Student: The target is GTP-binding protein 8 from Mucorales: MDQAPDLQGRPEVAFVGRSNVGKSTLINTLTNNSKLVKTSSKPGHTRLLNFFNLGNQLTLVDMPGYGYRSKAEWGDLILDYLNTRRQLKRLFLLIDPVAGIKETDKMLIKQLDIQAVSFQVILTKRDKLSDEEFHRSRSSIEEYLAEESICCYPQLLVTGKKRKSKPGDAEYMEQELTRVKCAILSAAQLI

The starting nanobody, numbered sequentially like the target, is: QGQLVESGGGLVQPGGSLRLSCADAGDNFSSYNYAWYRQAPGKERELVARINVIGRTGYADFVKGRFTISRDNAKSTLYLQMNSLKPEDTAMYYCARNDGRPVGQLYWGQGTRVTVSA

Computed backbone of the complex, before any changes:
Amino acid sequence: MDQAPDLQGRPEVAFVGRSNVGKSTLINTLTNNSKLVKTSSKPGHTRLLNFFNLGNQLTLVDMPGYGYRSKAEWGDLILDYLNTRRQLKRLFLLIDPVAGIKETDKMLIKQLDIQAVSFQVILTKRDKLSDEEFHRSRSSIEEYLAEESICCYPQLLVTGKKRKSKPGDAEYMEQELTRVKCAILSAAQLI
Amino acid sequence: QGQLVESGGGLVQPGGSLRLSCADAGDNFSSYNYAWYRQAPGKERELVARINVIGRTGYADFVKGRFTISRDNAKSTLYLQMNSLKPEDTAMYYCARNDGRPVGQLYWGQGTRVTVSA
Repeated sequence: MDQAPDLQGRPEVAFVGRSNVGKSTLINTLTNNSKLVKTSSKPGHTRLLNFFNLGNQLTLVDMPGYGYRSKAEWGDLILDYLNTRRQLKRLFLLIDPVAGIKETDKMLIKQLDIQAVSFQVILTKRDKLSDEEFHRSRSSIEEYLAEESICCYPQLLVTGKKRKSKPGDAEYMEQELTRVKCAILSAAQLI
Repeated sequence: QGQLVESGGGLVQPGGSLRLSCADAGDNFSSYNYAWYRQAPGKERELVARINVIGRTGYADFVKGRFTISRDNAKSTLYLQMNSLKPEDTAMYYCARNDGRPVGQLYWGQGTRVTVSA
């Protein structure tokens, strides 16, 4: 395994979304069965971010939700992060398909395009929608992204709670989680 | 995988015009979304214009109707027509494509320099 130069940090992927979008649940799921260790907060502007090391090969960055801060404060945080973290390989934008894409999501998507930051959308809370409702919401979101973004990774990802009463749902949701893990590793160029 | 090759940059006076070209040899040009970005000395790279596979365009606010992005699928070439140029348009201009699956990351050209000065 070749060692990266000291001036380059471990590759990073970041998670962002509206408050209550399901980000904490996903991050807990991703960290639950691995040798991830939460590091202390970084100095300076990034001290508001939570950093998790995954097997000493990659860092997961948890951004604060943009429903609980003023737009100016959150904007400063994301701009500082984007301007200072050259290790960032992909930003995962969590969207609740019940709510759909909101204006704050659109503002972030435009900023990511401006900064040429690769991002990929994760649709959360799959369990809250029927198949028809989900496919309708997913199609609407896909159309927006295809029309309005250049930096969006085309494959959408899906997360949600397992539905005990639906046959095959546990296997389906586990396959979707595996796809999320693969996307993270691919973005970090570990596979 | 093809190489993106920009051309058409140069020195121009304020108020002048330039037409940038980006050739995408060896790839399936008609299947990709394209964009022009620019980077001025000491500044971050910023989006100038984008165009998708069906020809819909988008522009940065600073463009204000002065620039037009277009694509010619038959020639596998992306263009940026730049009119009413100002000194603040001085930058290295890059074309980029979104390769779609599976990478999800922009593929960049080498850039062409535009200098706007008297």

All structures and binding changes here are computed predictions, not measurements.

The first round replaces binder P102, a CDR3 residue that grazes target Y153. Does the P102L variant lose affinity for the target?

Tutor: Yes, predicted affinity is lost, so the starting design remains the baseline. No reliable pose emerges. Proline's rigidity may help shape this loop.

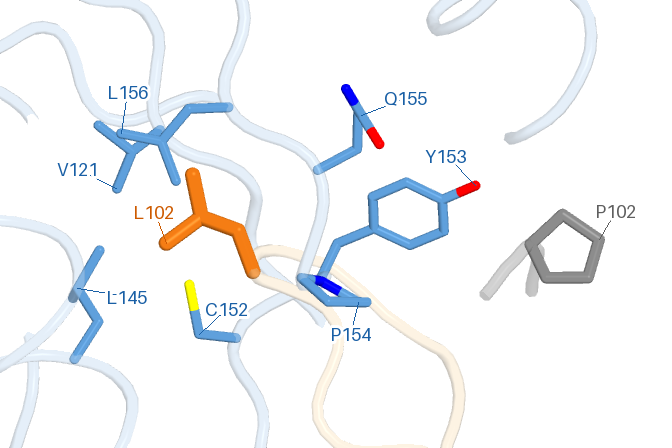
P102L near target C152, Y153 and P154, with the old side chain gray, the new one orange and the target blue. The close-ups each come from a single predicted structure, whose polar contacts are dashed; only those that persist from model to model count as bonds in the text.

Student: Binder N52 lightly touches target A146 and E147, and binder G100 brushes target P154. Quick sanity check on N52P/G100E: gain, loss, or wash?

Tutor: A predicted wash, so the baseline stays. Proline keeps the same light contacts, while glutamate finds no steady partner. Binder V103 gains a backbone hydrogen bond to target Y153, perhaps offsetting binder R56's lost salt bridge to target E147.

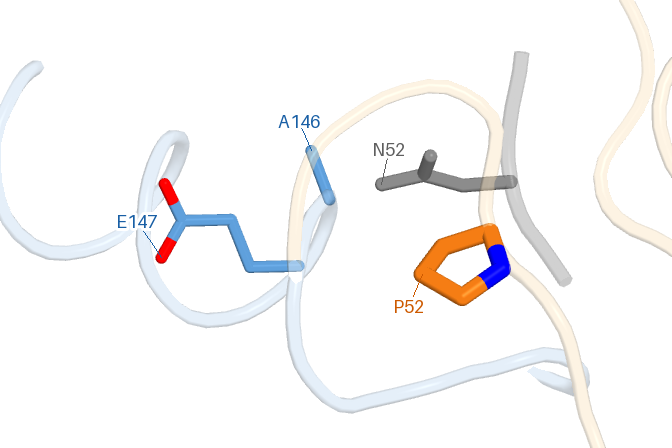
N52P beside target A146 and E147.

Student: Binder Y34 in CDR1 grazes target I150, and binder V103's backbone hydrogen-bonds to target R90. If Y34M/V103D went in, would the complex be more or less stable?

Tutor: More stable in the prediction, and this becomes the baseline. M34 still grazes I150, while D103 sits loosely against target K89, R90, A187 and Q189. Its negative charge may suit the lysine and arginine, though this round cannot separate the replacements.

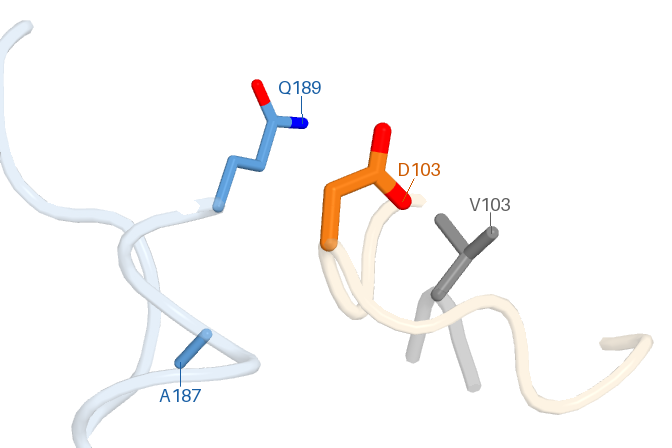
V103D beside target A187 and Q189.

Student: Binder N98 in CDR3 hydrogen-bonds to target I150's backbone. Can N98M be regarded as beneficial for engaging the target?

Tutor: No, it is predicted to be detrimental here. Methionine lies against target I150, C151 and C152, but that packing may not repay the lost hydrogen bond. Binder R50 also loses its bond to target E147's backbone, and binder D61 its salt bridge to target K110.

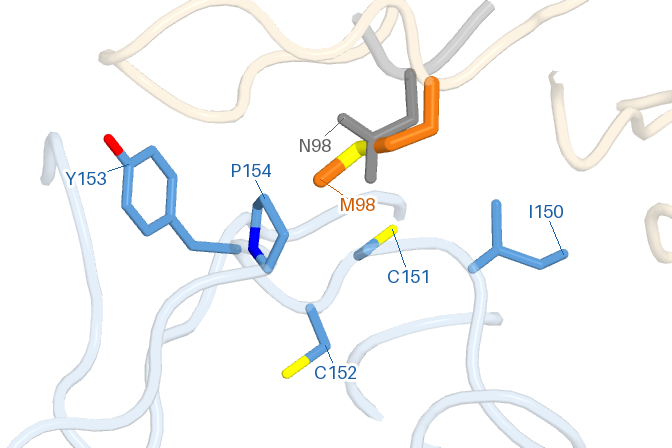
N98M beside target I150 through P154.

Student: Binder Q105 skims target S118, while N98 has that bond to target I150. Should I prioritize N98M/Q105R when choosing binders to make?

Tutor: No, deprioritize it; predicted binding falls. M98 rests on I150, and R105 only brushes target R86, L88 and S118. Binder L47 loses its backbone bond to target I114. An arginine near R86 may be unwelcome, but N98M already hurts alone.

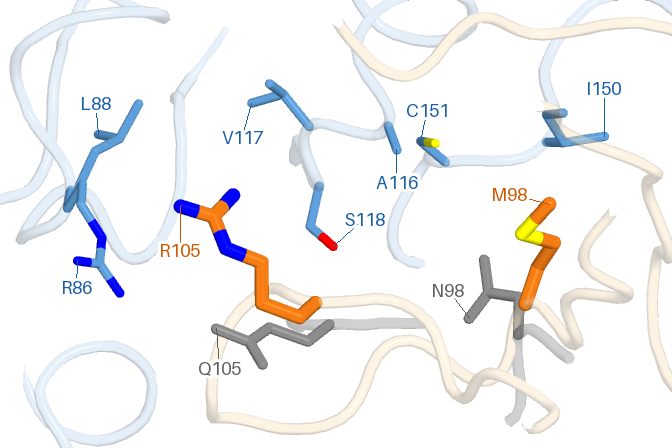
N98M/Q105R with target R86, S118, I150 and C151.

Student: Binder A35 grazes target I150, and binder L106 packs against target C151. Up, down, or flat: how does A35S/L106V affect binding?

Tutor: Sharply down in the prediction, with no dependable pose. A polar serine and a shorter valine may fit this hydrophobic patch poorly, but either could be responsible.

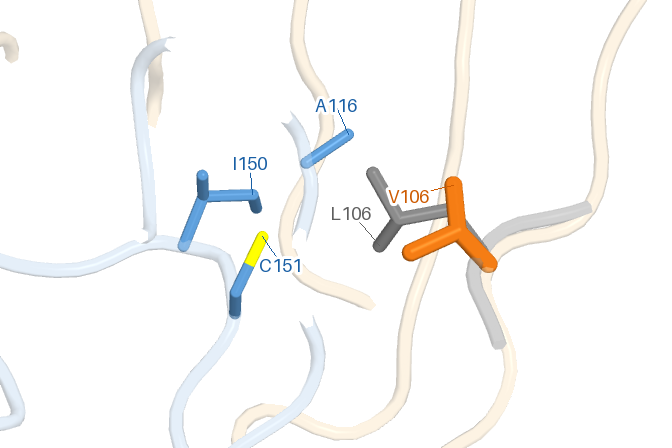
L106V beside target A116, I150 and C151.

Student: Binder D103 lightly touches target K89, R90, A187 and Q189. Does D103A lose affinity?

Tutor: Yes, modelled affinity drops. A103 makes a backbone hydrogen bond to target S118, while binder G104 loses its own. Removing the negative charge near K89 and R90 is a plausible cause.

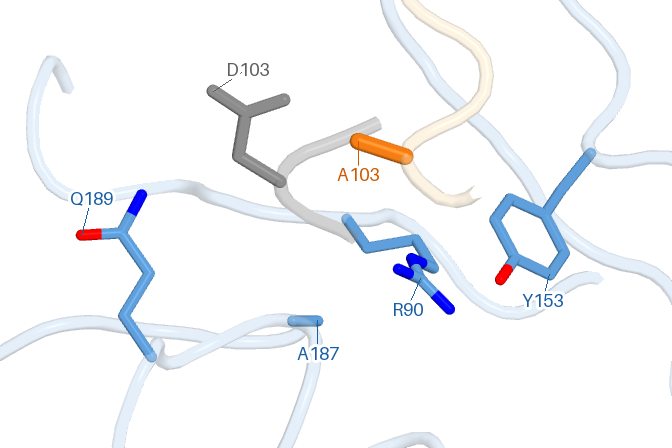
D103A with target R90, Y153, A187 and Q189.

Student: Binder R101 just reaches target Y153. Is R101S a gain, a loss, or a wash?

Tutor: A predicted loss. Serine brushes Y153 too, and the binder gains polar contacts elsewhere, so the contacts don't explain this result.

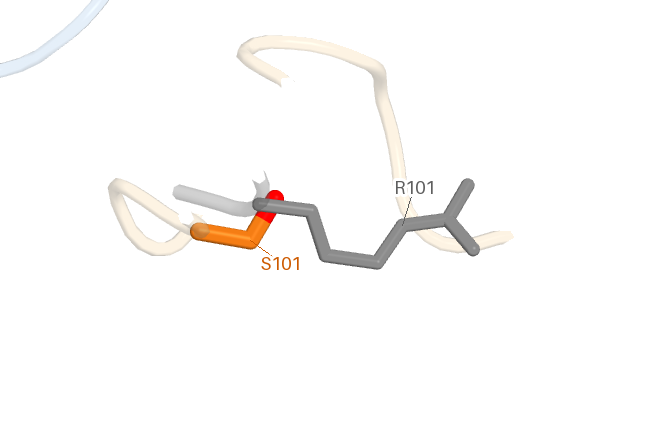
R101S, with no target residue close enough to draw.

Student: Back to binder D103 and its loose contacts around target K89 and R90. Would D103G make the complex more or less stable?

Tutor: Less stable, as modelled. Glycine stays near both, but the binder's R50 bond to target E147 and D61 bridge to target K110 disappear. With alanine and glycine both worse, aspartate itself seems useful, probably for its charge.

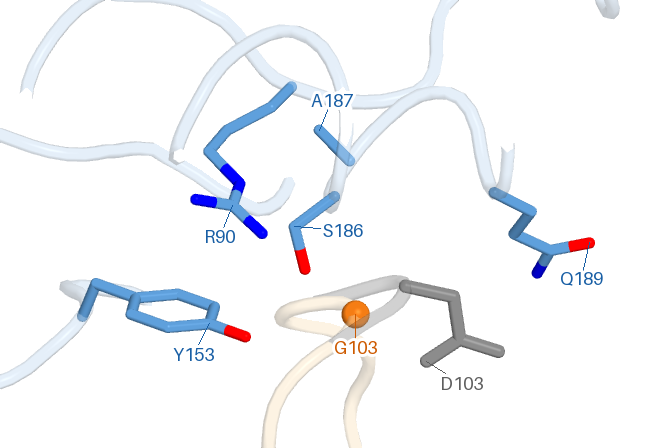
D103G with target R90, Y153 and S186.

Student: Binder R56 in CDR2 lies against target E147 and forms a salt bridge with it. Is R56Q beneficial for engagement?

Tutor: No, the computed effect is detrimental. Glutamine hardly touches E147 and, being neutral, cannot keep the salt bridge, which likely explains the drop.

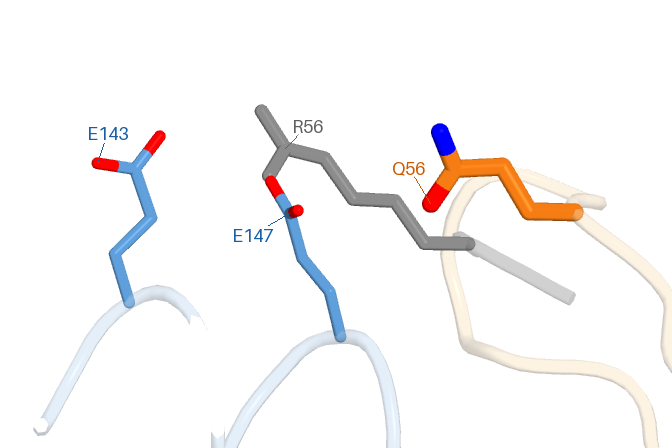
R56Q beside target E143 and E147.

Student: Binder G104's backbone hydrogen-bonds to target S118. Should I prioritize G104A?

Tutor: No, binding is expected to fall. A104's backbone bonds to target Y153 instead, and binder framework residues L47 and D61 lose contacts with target D113 and K110, respectively. The added methyl may reshape the loop and shift the binder.

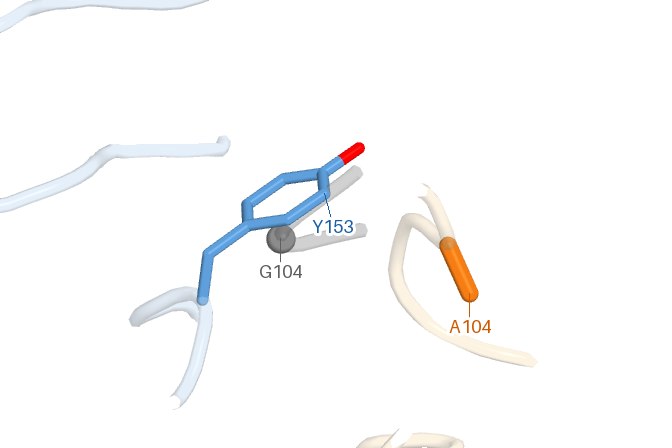
G104A beside target Y153.

Student: Binder I54 in CDR2 has no steady target contact, and N98 bonds to target I150's backbone. Up, down, or flat for I54R/N98M?

Tutor: Predicted binding goes up, and both replacements join the baseline. R54 forms a salt bridge with target E147, M98 packs against target C151, and binder Q105 gains a bond to target K89's backbone. Since N98M alone hurts, the new arginine probably drives the gain, though the two may cooperate.

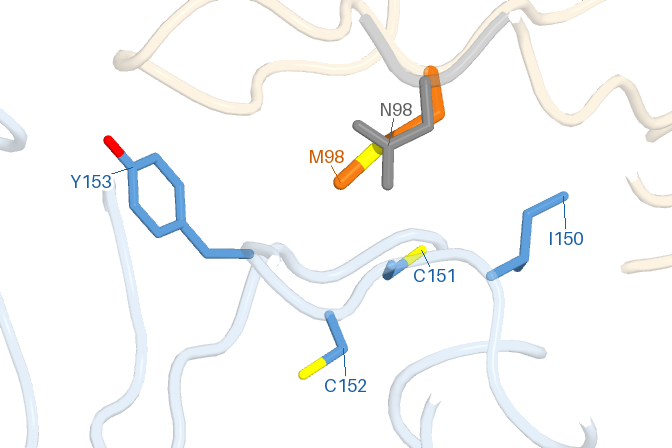
N98M beside target I150 through Y153.

Student: Binder R54 now pairs with target E147, and binder G104 skims target S118 and Y153. Does R54E/G104A lose affinity?

Tutor: Yes, predicted affinity falls steeply, and no convincing pose remains. Glutamate would likely repel E147, although G104A, already unfavorable alone, may share the blame.

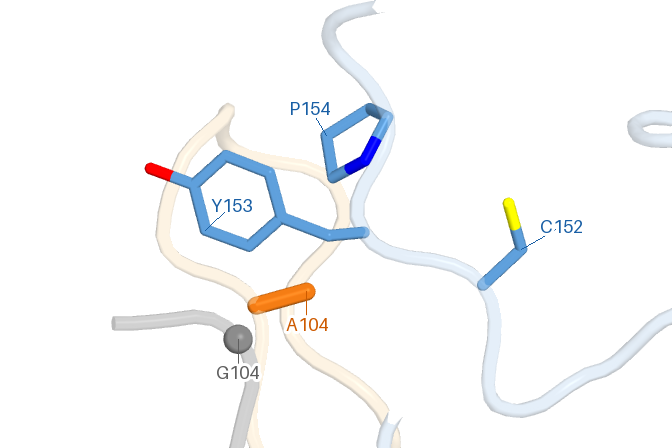
G104A with target C152, Y153 and P154.

Student: Binder A35 brushes target I150, while binder R56 has its packing and salt bridge with target E147. Quick check on A35L/R56H: gain, loss, or wash?

Tutor: A large predicted loss, with the pose left uncertain. Histidine is shorter than arginine and mostly neutral, so it probably gives up the bridge, as glutamine does. Leucine may also crowd I150.

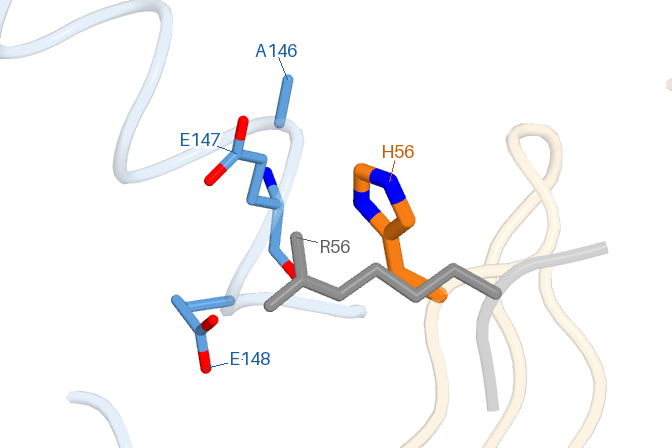
R56H beside target A146, E147 and E148.

Student: Binder R50 in CDR2 bonds to target E147's backbone, packs against target E148 and I150, and forms a salt bridge with E148. Would the complex be more or less stable with R50V?

Tutor: Far less stable in the prediction, with no trustworthy pose. Valine is presumably too short to keep that packing, and it cannot supply the polar contacts.

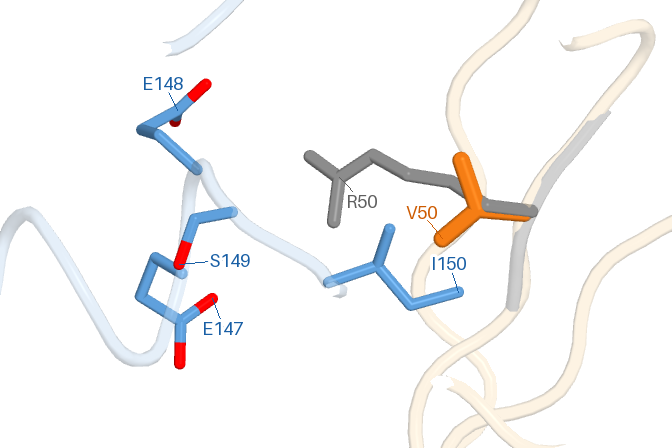
R50V beside target E147 through I150.

Student: Binder R50 has those same contacts, and binder L106 rests on target A116 and C151. Can R50Y/L106M be regarded as beneficial?

Tutor: No, it is predicted to be inconsequential, so the baseline stays. Y50 packs against target I150, and M106 against C151. Binder N33 and N52 gain hydrogen bonds to the target backbone. Those bonds and tyrosine's bulk may make up for the missing charge.

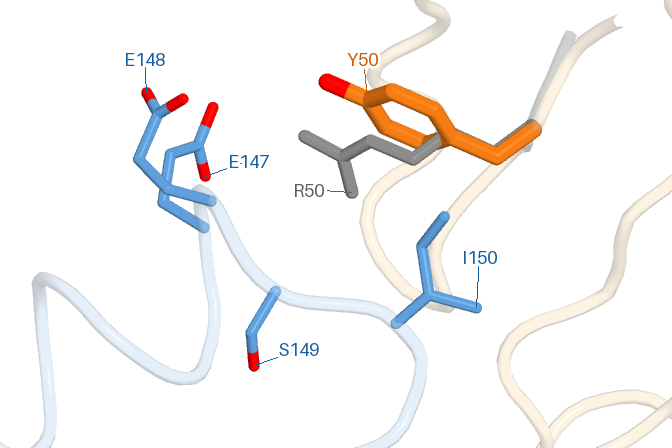
R50Y beside target E147 through I150.

Student: Binder G100 has no steady target contact in this baseline. Should I prioritize G100K?

Tutor: Yes, prioritize it; predicted binding rises, and it becomes the baseline. Lysine only grazes target Y153. Elsewhere, binder N33 bonds to target A146's backbone, and binder A35 and M98 gain packing against target I150 and C152, respectively, though some other contacts lapse. The benefit may be indirect, through the shape of CDR3.

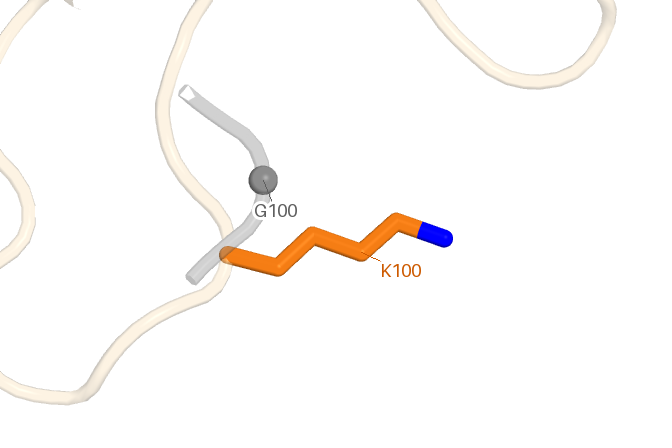
G100K, with no target residue close enough to draw.

Student: Which design is best overall?

Tutor: The one carrying Y34M/I54R/N98M/G100K/V103D. It is predicted to bind far better than the start, with moderate confidence in its interface: QGQLVESGGGLVQPGGSLRLSCADAGDNFSSYNMAWYRQAPGKERELVARINVRGRTGYADFVKGRFTISRDNAKSTLYLQMNSLKPEDTAMYYCARMDKRPDGQLYWGQGTRVTVSA

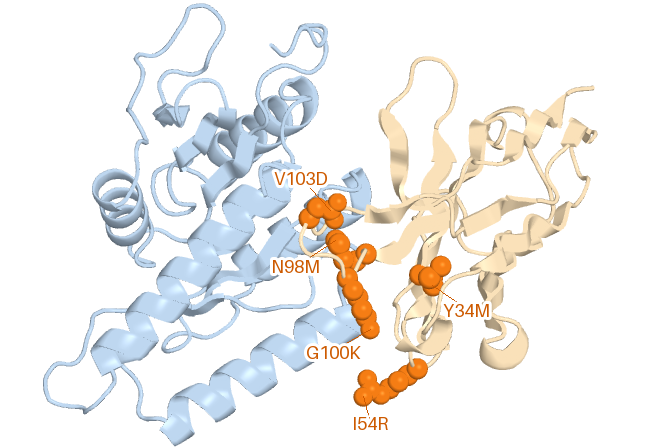
The final complex, with the target pale blue, the binder pale orange and side chains that differ from the start as orange spheres.

Student: What does this target want from a binder?

Tutor: The predictions favor positive charge in CDR2 facing target E147 and E148, where binder R54 and R56 make salt bridges. Binder position 50 seems to need a large side chain that reaches target I150: arginine serves, and tyrosine is tolerated alongside L106M.

The target's hydrophobic patch of A116, I150, C151 and C152 is covered by binder A35, M98, L106 and W108, though M98 appears in an improvement only once R54 is present. Binder framework residues Y37 and L47 hydrogen-bond to the backbone of target D113 and I114, but no round tests them.

In the binder's CDR3, the predictions favor lysine at 100 and aspartate at 103, despite their light contacts, and keeping R101, P102 and G104. They argue against removing the charge at 56 or 103 and shrinking 50 to valine. They also strongly disfavor A35S/L106V, A35L/R56H and R54E/G104A, pairs that likely disturb the hydrophobic fit or the charge match with target E147.